# Fitting an antibody to a LytTr domain

A protein surface built largely from strands poses a mixed chemical problem: backbone groups need hydrogen-bond partners, while greasy side chains lie close to charged ones. The target here, a LytTr DNA-binding domain-containing protein from Paenibacillus, presents such a surface to an antibody Fv.

Target sequence: MKLLTVKMHGRTGEDSDFVLLDLINEVNAIDLWDRTKNSSSVLAFHTARGSYLALTTLSDIAKAWEQYGFTLVGKDIVINQNRVDNIKAIDNNGSVVTFVDGMHCNVKKQI

Starting design: VH: QVQLVQSGGGVVQPRRSLRLSCAASGFTFSDHDMHWVRQAPGKGLEWVAVITFNENKKYYADSVKGRFTVSRDNSKNTLYLQMNSLRAEDTSVYYCARLKYIKVGRFYYLGYLDTWGQGTLVTVSS VL: QPVLTQPPSASGSPGQRVTISCSGSSSDIERISINWYQQLPGTAPKLLIYSDNKRASGVPDRFSGSKSGTSASLAISGLQSEDEAVYYCAAFEYDIGRIAVFGGGTKLTVL

Predicted complex (target, then binder):
Amino acid sequence: MKLLTVKMHGRTGEDSDFVLLDLINEVNAIDLWDRTKNSSSVLAFHTARGSYLALTTLSDIAKAWEQYGFTLVGKDIVINQNRVDNIKAIDNNGSVVTFVDGMHCNVKKQI
Amino acid sequence: QVQLVQSGGGVVQPRRSLRLSCAASGFTFSDHDMHWVRQAPGKGLEWVAVITFNENKKYYADSVKGRFTVSRDNSKNTLYLQMNSLRAEDTSVYYCARLKYIKVGRFYYLGYLDTWGQGTLVTVSS
Amino acid sequence: QPVLTQPPSASGSPGQRVTISCSGSSSDIERISINWYQQLPGTAPKLLIYSDNKRASGVPDRFSGSKSGTSASLAISGLQSEDEAVYYCAAFEYDIGRIAVFGGGTKLTVL
């Protein structure tokens, strides 16, 4: 299952700015990215190779792909459970989620 | 000042064991993956092993898998490499190195080995 | 696991510009970050360039990195005798992510 996305950083204005992501096998997490404090948030897809932007909402992603392991956590991030290597509780009701490719992130909800 | 100070090298006979140590200071040791990298005399760098910051994973080069064990003691800020069943081809200068993650918002990406120890010579010789 | 291939040697005269290449064999090098390390004689390696083109702290701006297609390059302008060293490109393996890979190294001689 592939989704066309755009690089979050390092754009050149060329076709190489657009990346087909393998959502099931490559994406570790999806959250919202704010370009400025006065603009609408954009969905961001996070992989070991970097972050990419799309136009769909977190709630839609979580609903559509729940059967593939994508889970909404704390209303602000979707985690691909099939890409999780380890989850460790941290102070103050959070967790560190480590992915199979070496990436990690903090989530606000203890999982 | 960020520093890695190594110890434990020497000359050993084949099939014997040796334990290398790497003492860290000047940073939060438990925030970093730690690597071992070796260099045979006159040769290039060869990655050996990594232990993750939360100790949940250890990875090894095929050349040492089953013989070497990486470990860490976060209470002592110390990284270890236990080398068993040593062979002549294990003769190298062994470096410990700190992985620094690149932080982008809440996400941490594998970055680079920004701090290296001074190196410890291990010679495996009859 | 990617294989990073470097020329075994390079040379230049003081004040000249030299480039050192790093090419991949099994993966699209465009999709992974390339780091560069300098190893002066008898010393540990030192980080020079990270994320393809970013200089580490204290590295002079005459060192630069770039990446295009299947190749990355380290360029040294205004070559100085102190630049005589072995230079390694490096990356993390794409699938597992935590396994580091080094090129064979390029011995730079200043004539």
């Amino acid at each position: 299952m592939k989704l066309l996305t755009v690089k979050m950083h390092g754009r050149t204005g060329e076709d190489s700015d657009f990346v087909l992501l393998d959502l099931i096998n490559e994406v570790n997490a999806i959250d919202l990215w704010d370009r400025t404090k006065n603009s609408s948030s954009v969905l961001a897809f996070h992989t070991a190779r970097g972050s990419y932007l799309a136009l769909t909402t977190l709630s839609d992603i979580a609903k559509a792909w729940e059967q593939y392991g994508f889970t909404l956590v704390g209303k602000d991030i979707v985690i691909n459970q099939n890409r999780v290597d380890n989850i460790k509780a941290i102070d103050n009701n959070g967790s560190v989620v480590t992915f199979v490719d070496g990436m990690h992130c903090n989530v606000k909800k203890q999982i | 000042q960020v520093q890695l100070v190594q110890s434990g090298g020497g000359v050993v006979q084949p099939r014997r064991s040796l334990r290398l140590s790497c003492a860290a200071s000047g940073f939060t040791f438990s925030d970093h993956d730690m690597h071992w990298v070796r260099q045979a005399p006159g040769k290039g760098l060869e990655w050996v092993a990594v232990i993750t910051f939360n100790e949940n994973k250890k990875y090894y080069a095929d050349s040492v898998k089953g013989r070497f064990t990486v470990s860490r003691d976060n209470s002592k800020n110390t990284l270890y490499l236990q080398m068993n069943s040593l062979r002549a081809e294990d003769t190298s200068v062994y470096y410990c190195a700190r992985l620094k993650y690149i932080k982008v918002g809440r996400f941490y990406y594998l970055g680079y080995l920004d701090t290296w120890g001074q190196g410890t010579l291990v010679t495996v010789s009859s | 696991q990617p294989v990073l291939t470097q020329p075994p040697s390079a040379s230049g005269s003081p004040g000249q510009r030299v480039t050192i290449s790093c090419s991949g064999s099994s993966s699209d090098i465009e999709r992974i970050s390339i780091n560069w390390y300098q190893q002066l004689p008898g010393t540990a390696p030192k980080l020079l360039i990270y994320s393809d083109n970013k200089r580490a702290s204290g590295v002079p701006d005459r060192f630069s990195g770039s990446k295009s297609g299947t190749s990355a390059s380290l360029a040294i302008s205004g070559l100085q005798s102190e630049d005589e060293a072995v230079y390694y490109c490096a990356a993390f393996e794409y699938d597992i992510g935590r396994i580091a890979v080094f090129g064979g190294g390029t011995k730079l001689t200043v004539l």

All structures here are predicted, and every verdict on binding is computed from their interfaces rather than measured. HC and LC denote the antibody's heavy and light chains, each numbered sequentially.

At the start, CDR-H3 lies along target Met103 to Asn106, while CDR-H2 meets target Asp85 and Asn86. Each trial is compared with the working design, the best so far.

## Trial 1: HC tyrosine 101 to histidine, HC arginine 106 to tryptophan

Problem: How do these two new rings in CDR-H3 fare?

Solution: The pair is predicted to bind worse. Originally, HC Tyr101 rests against target His104, while HC Arg106 forms a salt bridge with target Asp76, touches Ile77 and hydrogen-bonds to the Asn106 backbone. The variant cannot be placed reliably, so its contacts offer no explanation.

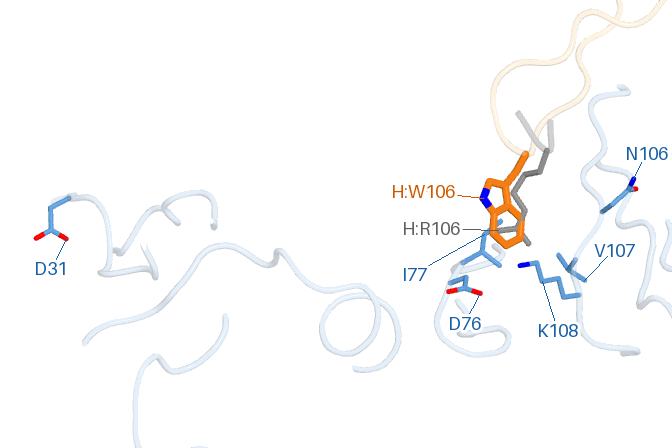
HC arginine 106 to tryptophan, with the old side chain gray, the new one orange, and target residues including Asp76, Ile77 and Asn106 blue. The close-ups each come from a single predicted structure, whose polar contacts are dashed; the text goes by what most predictions agree on, which may be fewer bonds.

## Trial 2: HC tyrosine 101 to histidine

Problem: What does the histidine do alone?

Solution: It is predicted to be harmless, but is not kept. The smaller ring still lies against target His104. This points to the tryptophan, alone or in combination, as the trouble in trial 1.

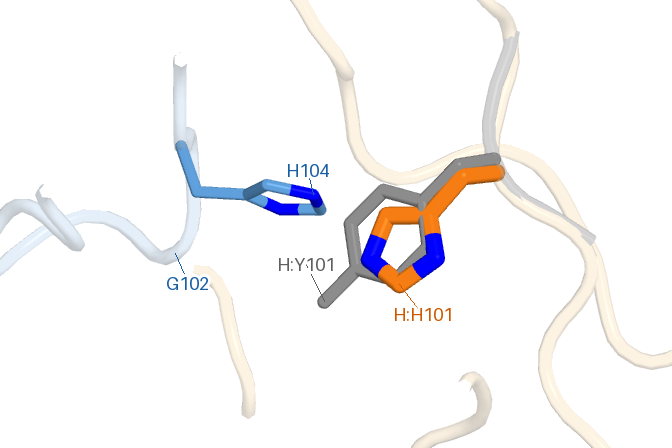
HC tyrosine 101 to histidine, with target Gly102 and His104.

## Trial 3: HC asparagine 54 to arginine, HC valine 104 to isoleucine

Problem: What follows from longer side chains in CDR-H2 and CDR-H3?

Solution: Predicted binding hardly moves, and neither substitution stays. HC Arg54 trades the asparagine's hydrogen bond to target Asn86 for contact with Val96. HC Ile104 only grazes target His9, where valine had no steady partner.

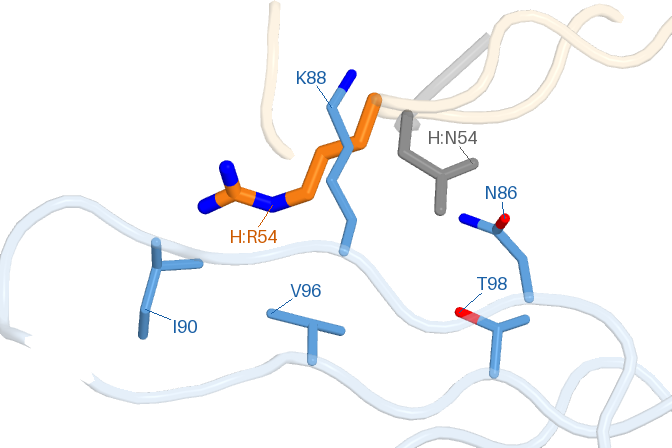
HC asparagine 54 to arginine, with target Asn86 and Val96.

## Trial 4: HC arginine 106 to methionine

Problem: How does an uncharged, flexible chain fare at this CDR-H3 position?

Solution: It is an equally good predicted binder, so arginine remains. Methionine gives up the salt bridge to target Asp76 and the contact with Ile77, and pairs backbone to backbone with target Asn106. The charge appears dispensable.

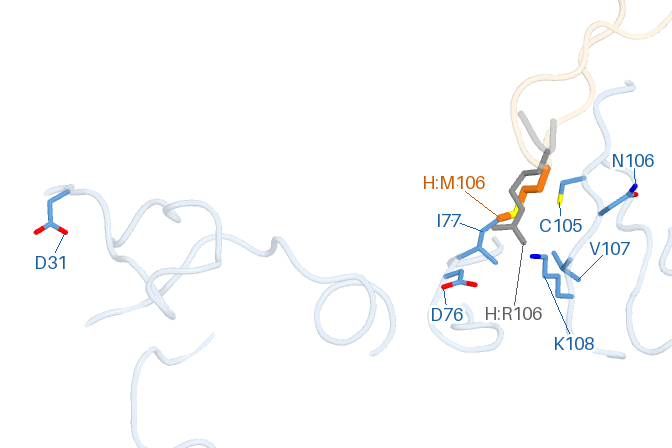
HC arginine 106 to methionine, with target Asp76, Ile77 and Asn106.

## Trial 5: HC phenylalanine 53 to isoleucine, HC arginine 106 to valine

Problem: What do branched side chains do in CDR-H2 and CDR-H3?

Solution: Together they are expected to hurt. They remove the HC Phe53 ring, which covers target Val96 and His104, and the arginine that reaches target Asp76. No dependable arrangement emerges, and either substitution could be responsible.

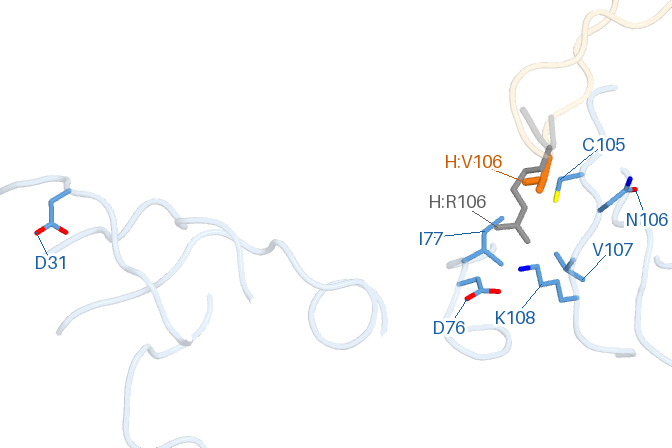
HC arginine 106 to valine, with target Asp76, Ile77 and Asn106.

## Trial 6: HC tyrosine 101 to arginine, HC tyrosine 109 to arginine

Problem: What happens when two CDR-H3 rings become positive charges?

Solution: There is no predicted gain or loss, and the tyrosines stay. HC Arg101 keeps contact with target His104 and adds hydrogen bonds to it and the Gly102 backbone. HC Arg109 extends its contact from target Met103 to Arg49 and Gly50. CDR-H2 meanwhile loses contacts with target Asp85, Asn86 and Val96, perhaps offsetting these additions.

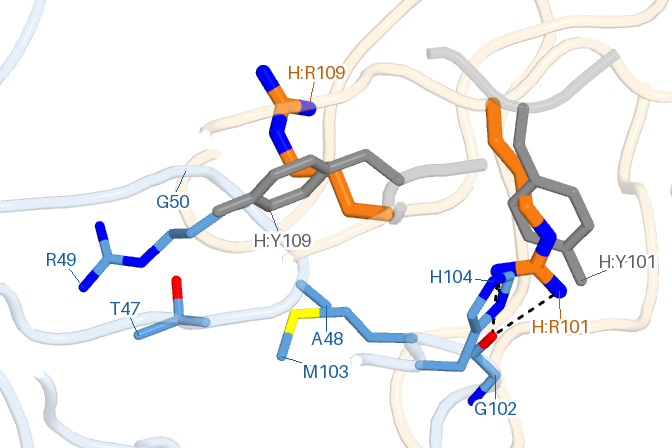
HC tyrosines 109 and 101 to arginine, with target Arg49, Gly50, Gly102, Met103 and His104.

## Trial 7: LC arginine 31 to lysine, LC aspartate 95 to asparagine

Problem: How do these substitutions in CDR-L1 and CDR-L3 affect binding?

Solution: They are expected neither to help nor to hurt, and are dropped. LC Lys31 just brushes target Arg49, where arginine had no stable contact. LC Asn95, like the aspartate, skims target Val100 and Asp101. Such marginal contacts probably contribute little.

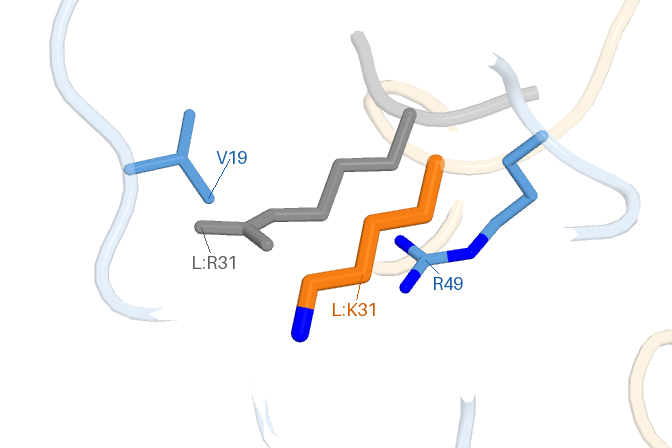
LC arginine 31 to lysine, with target Val19 and Arg49.

## Trial 8: HC lysine 57 to arginine, LC serine 33 to tryptophan

Problem: What comes of a different base in CDR-H2 and a large ring in CDR-L1?

Solution: The pair is predicted to bind better and enters the working design. HC Arg57 preserves lysine's salt bridge to target Asp85. LC Trp33 lies against target Arg49 and Gly50, which serine did not steadily reach, and HC Arg106 gains a salt bridge to target Asp31. A broad ring suits arginine's flat end, but neither substitution is tested alone.

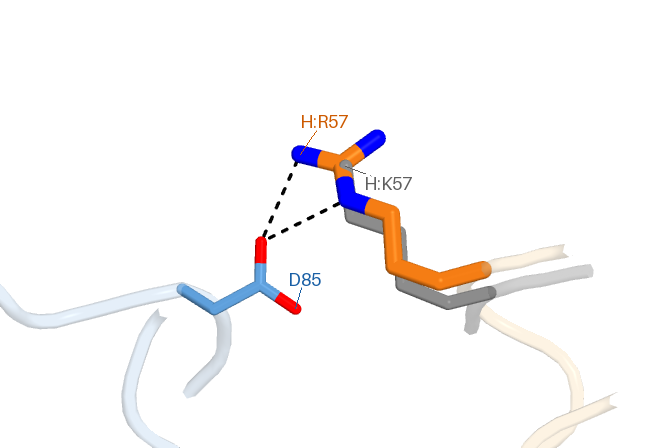
HC lysine 57 to arginine, with target Asp85.

## Trial 9: LC phenylalanine 92 to tyrosine

Problem: What does an added hydroxyl do in CDR-L3?

Solution: Predicted binding stays about level, so phenylalanine remains. Its backbone hydrogen bond to target Arg49 disappears with tyrosine, as does the contact between LC Trp33 and target Gly50. Neither seems essential.

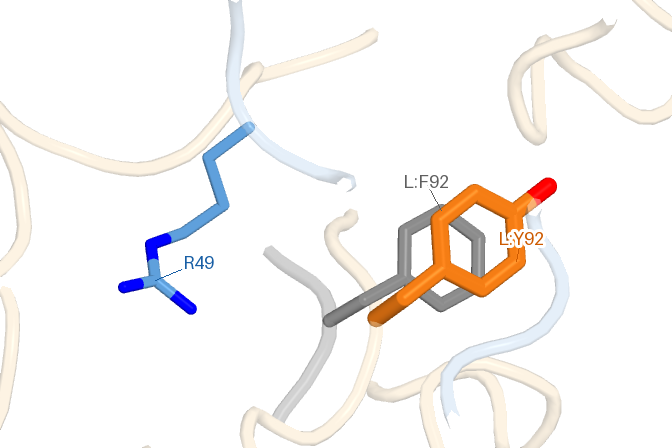
LC phenylalanine 92 to tyrosine, with target Arg49.

## Trial 10: HC asparagine 56 to serine, HC arginine 106 to tyrosine

Problem: How do hydroxyl-bearing residues fare at these CDR-H2 and CDR-H3 positions?

Solution: The result is a predicted loss. Beforehand, HC Asn56 hydrogen-bonds to target Asp85 and touches Asn86, while HC Arg106 bridges target Asp31 and Asp76. Afterwards, the complex is too uncertain to interpret. A ring at HC 106 may fit poorly, echoing trial 1, but the serine could also matter.

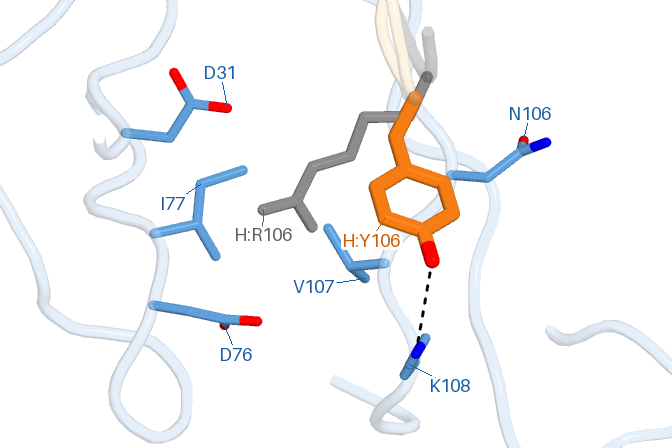
HC arginine 106 to tyrosine, with target Asp31, Asp76 and Ile77.

## Trial 11: HC arginine 57 to asparagine

Problem: What does a short, neutral amide do at this CDR-H2 position?

Solution: The substitution is predicted to be harmless, though arginine stays. Asparagine scarcely reaches target Asp85, so the salt bridge goes, along with the hydrogen bond from HC Asn56 to that aspartate. These polar contacts apparently add little, perhaps because water competes for them.

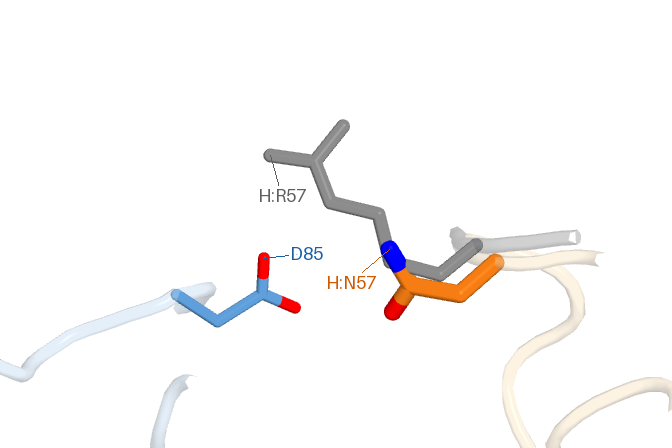
HC arginine 57 to asparagine, with target Asp85.

## Trial 12: HC threonine 52 to serine, LC glutamate 93 to glycine

Problem: What follows from trimming side chains in CDR-H2 and CDR-L3?

Solution: The variant is predicted to bind about as well and is set aside. Neither residue at HC 52 steadily touches the target. LC Gly93 loses the glutamate's backbone hydrogen bond to target Arg49, and nearby bonds to target Glu26 and Phe99 lapse too, at no evident cost.

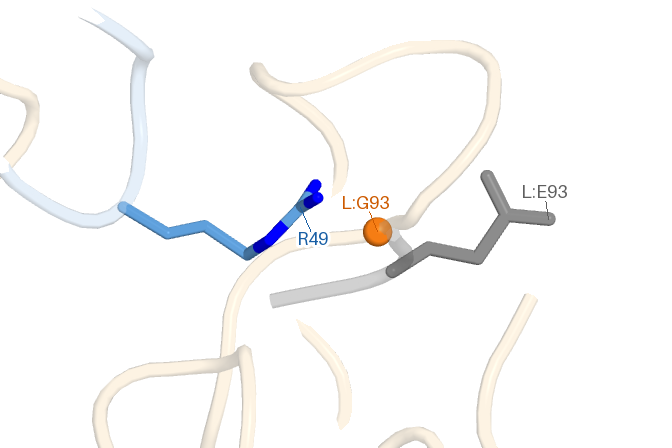
LC glutamate 93 to glycine, with target Arg49.

## Trial 13: HC phenylalanine 107 to isoleucine

Problem: How does a branched chain compare with a ring here in CDR-H3?

Solution: Isoleucine is expected to help and is carried forward. Phenylalanine spreads across target Ala29, Asp31, His46, Ile77, Met103 and Cys105. Isoleucine keeps His46 and Met103, adds Phe99 and releases the rest. Nearby, HC Val104 reaches target Met8, and HC Arg106 exchanges its salt bridge with target Asp31 for a backbone hydrogen bond. The smaller hydrophobe may let the loop settle more comfortably.

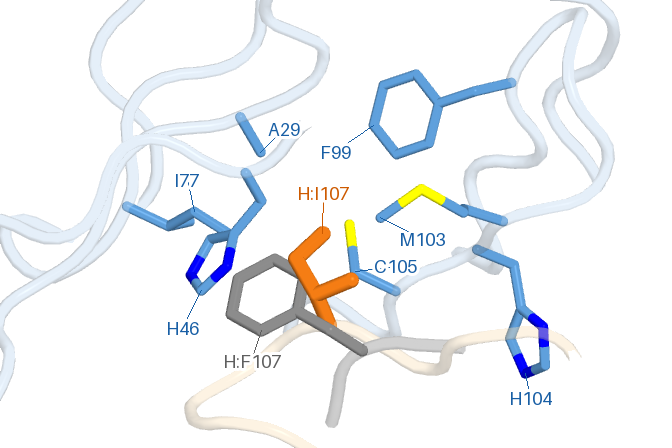
HC phenylalanine 107 to isoleucine, with target His46, Phe99 and Met103.

## Trial 14: HC tyrosine 109 to arginine, LC arginine 31 to glutamine

Problem: What happens when CDR-H3 gains a charge and CDR-L1 loses one?

Solution: This is a better predicted binder, and both substitutions stay. HC Tyr109 had hydrogen-bonded to target Thr47, Gly50 and Ser51; arginine bonds to the Thr47 and Ala48 backbone, still touching Met103. LC Arg31 had come to lie against target Arg49, and glutamine keeps that contact without the like charge. Relieved repulsion is a plausible cause, since HC Arg109 brought no net gain in trial 6, but neither substitution is isolated.

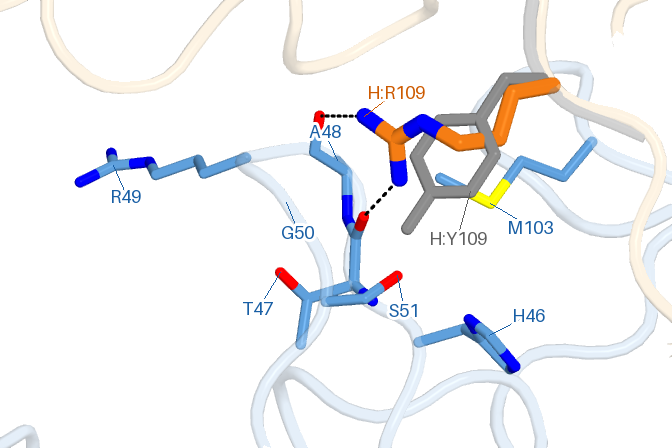
HC tyrosine 109 to arginine, with target Thr47, Ala48 and Met103.

## Trial 15: HC aspartate 33 to asparagine, HC arginine 106 to leucine

Problem: What comes of removing a charge from both CDR-H1 and CDR-H3?

Solution: The pair brings a predicted gain and joins the working design. HC 33 has no steady target contact either way. HC Leu106 retains the backbone hydrogen bond to target Asp31 and nestles against Asp31, Asp76 and Ile77, giving up arginine's salt bridge to Asp76 and its bond to the target Asn106 backbone.

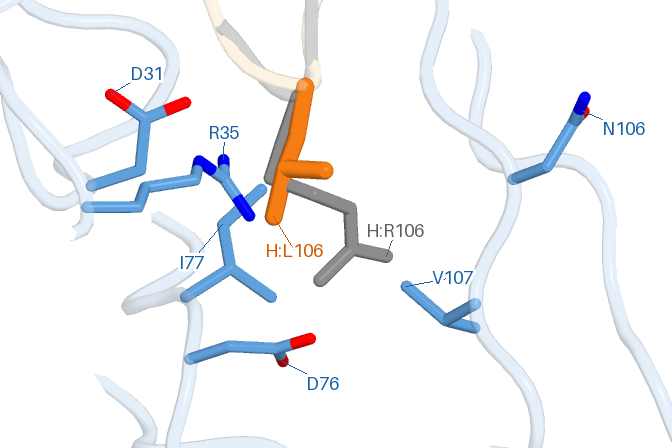
HC arginine 106 to leucine, with target Asp31, Asp76 and Ile77.

## Trial 16: HC leucine 106 to arginine

Problem: What does arginine do on returning to this CDR-H3 position?

Solution: It is predicted to be harmful, so leucine stays. The salt bridge to target Asp76 and the bond to the target Asn106 backbone both return, yet this isolated comparison favors leucine. Its compact shape may fit without the cost of stripping water from a charge. Greasiness alone seems insufficient: methionine made no difference earlier, and the pairs containing valine or a ring fared worse.

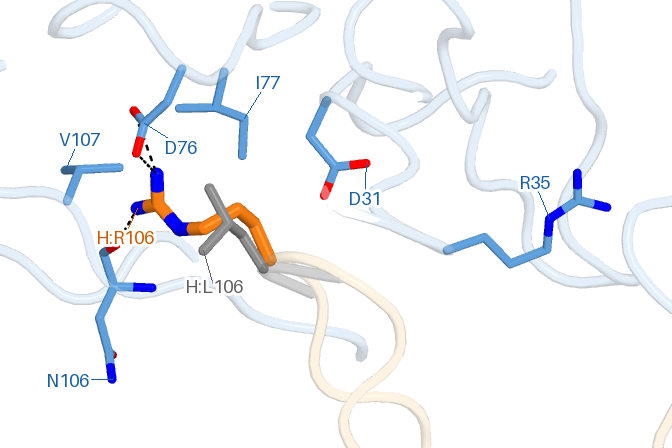
HC leucine 106 to arginine, with target Asp31, Asp76, Ile77 and Asn106.

## Trial 17: HC tyrosine 108 to lysine, LC isoleucine 96 to valine

Problem: How do a new charge in CDR-H3 and a shorter chain in CDR-L3 fare?

Solution: They make a poorer predicted binder and are discarded. HC Lys108 keeps tyrosine's backbone pairing and contact with target His104. LC Val96, like isoleucine, only skims target Val100 to Gly102. CDR-H2 rearranges its hydrogen bonds, but the contacts do not clearly explain the loss. A ring may suit target His104 better than lysine does.

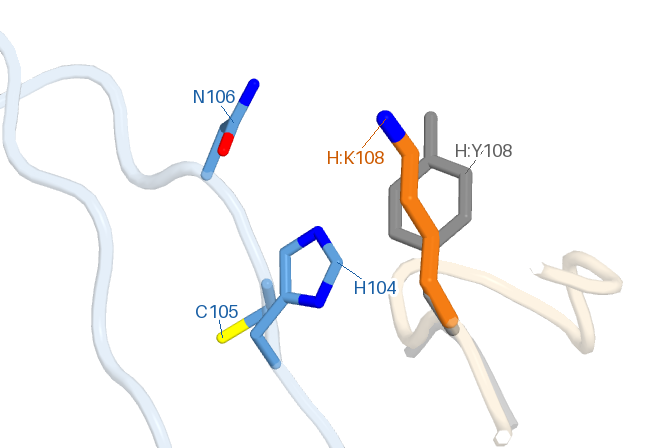
HC tyrosine 108 to lysine, with target His104, Cys105 and Asn106.

## The final design

The best design comes from trial 15 and is predicted to bind far better than the start, with a confidently modelled interface. It carries HC Asn33, Arg57, Leu106, Ile107 and Arg109, with LC Gln31 and Trp33.

Final sequence: VH: QVQLVQSGGGVVQPRRSLRLSCAASGFTFSDHNMHWVRQAPGKGLEWVAVITFNENRKYYADSVKGRFTVSRDNSKNTLYLQMNSLRAEDTSVYYCARLKYIKVGLIYRLGYLDTWGQGTLVTVSS VL: QPVLTQPPSASGSPGQRVTISCSGSSSDIEQIWINWYQQLPGTAPKLLIYSDNKRASGVPDRFSGSKSGTSASLAISGLQSEDEAVYYCAAFEYDIGRIAVFGGGTKLTVL

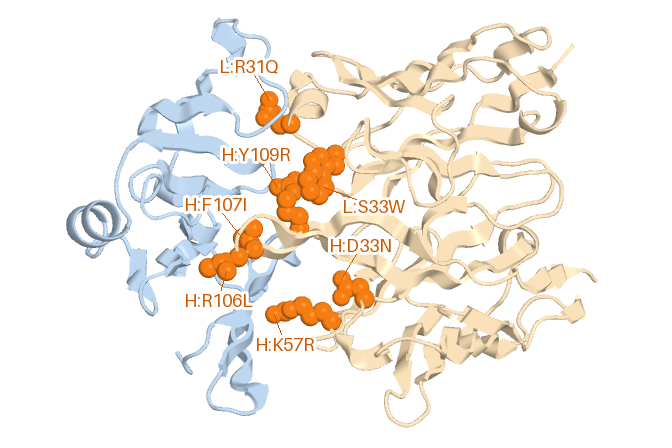
The final complex, with the target pale blue, the binder pale orange and side chains that differ from the start as orange spheres.

## What this target wants

The predictions favor an interface carried by CDR-H3, with compact hydrophobes at HC 106 and 107: leucine against target Asp31, Asp76 and Ile77, and isoleucine against target His46, Phe99 and Met103. These preferences have the clearest support, each from a single substitution.

The favored design also pairs the HC Tyr108 backbone with target His104, surrounds that histidine with rings at HC 53, 101 and 108, and offers hydrogen bonds from HC Arg109 to the target Thr47 and Ala48 backbone. HC 101 appears tolerant. Beside target Arg49, a neutral polar residue at LC 31 looks preferable. LC Trp33 arrives with a predicted gain, though it is not among the final contacts.

The predictions give little reason to chase salt bridges to target Asp76 or Asp85. They suggest avoiding rings or valine at HC 106, isoleucine at HC 53 and lysine at HC 108, although each of these was tried only alongside another substitution.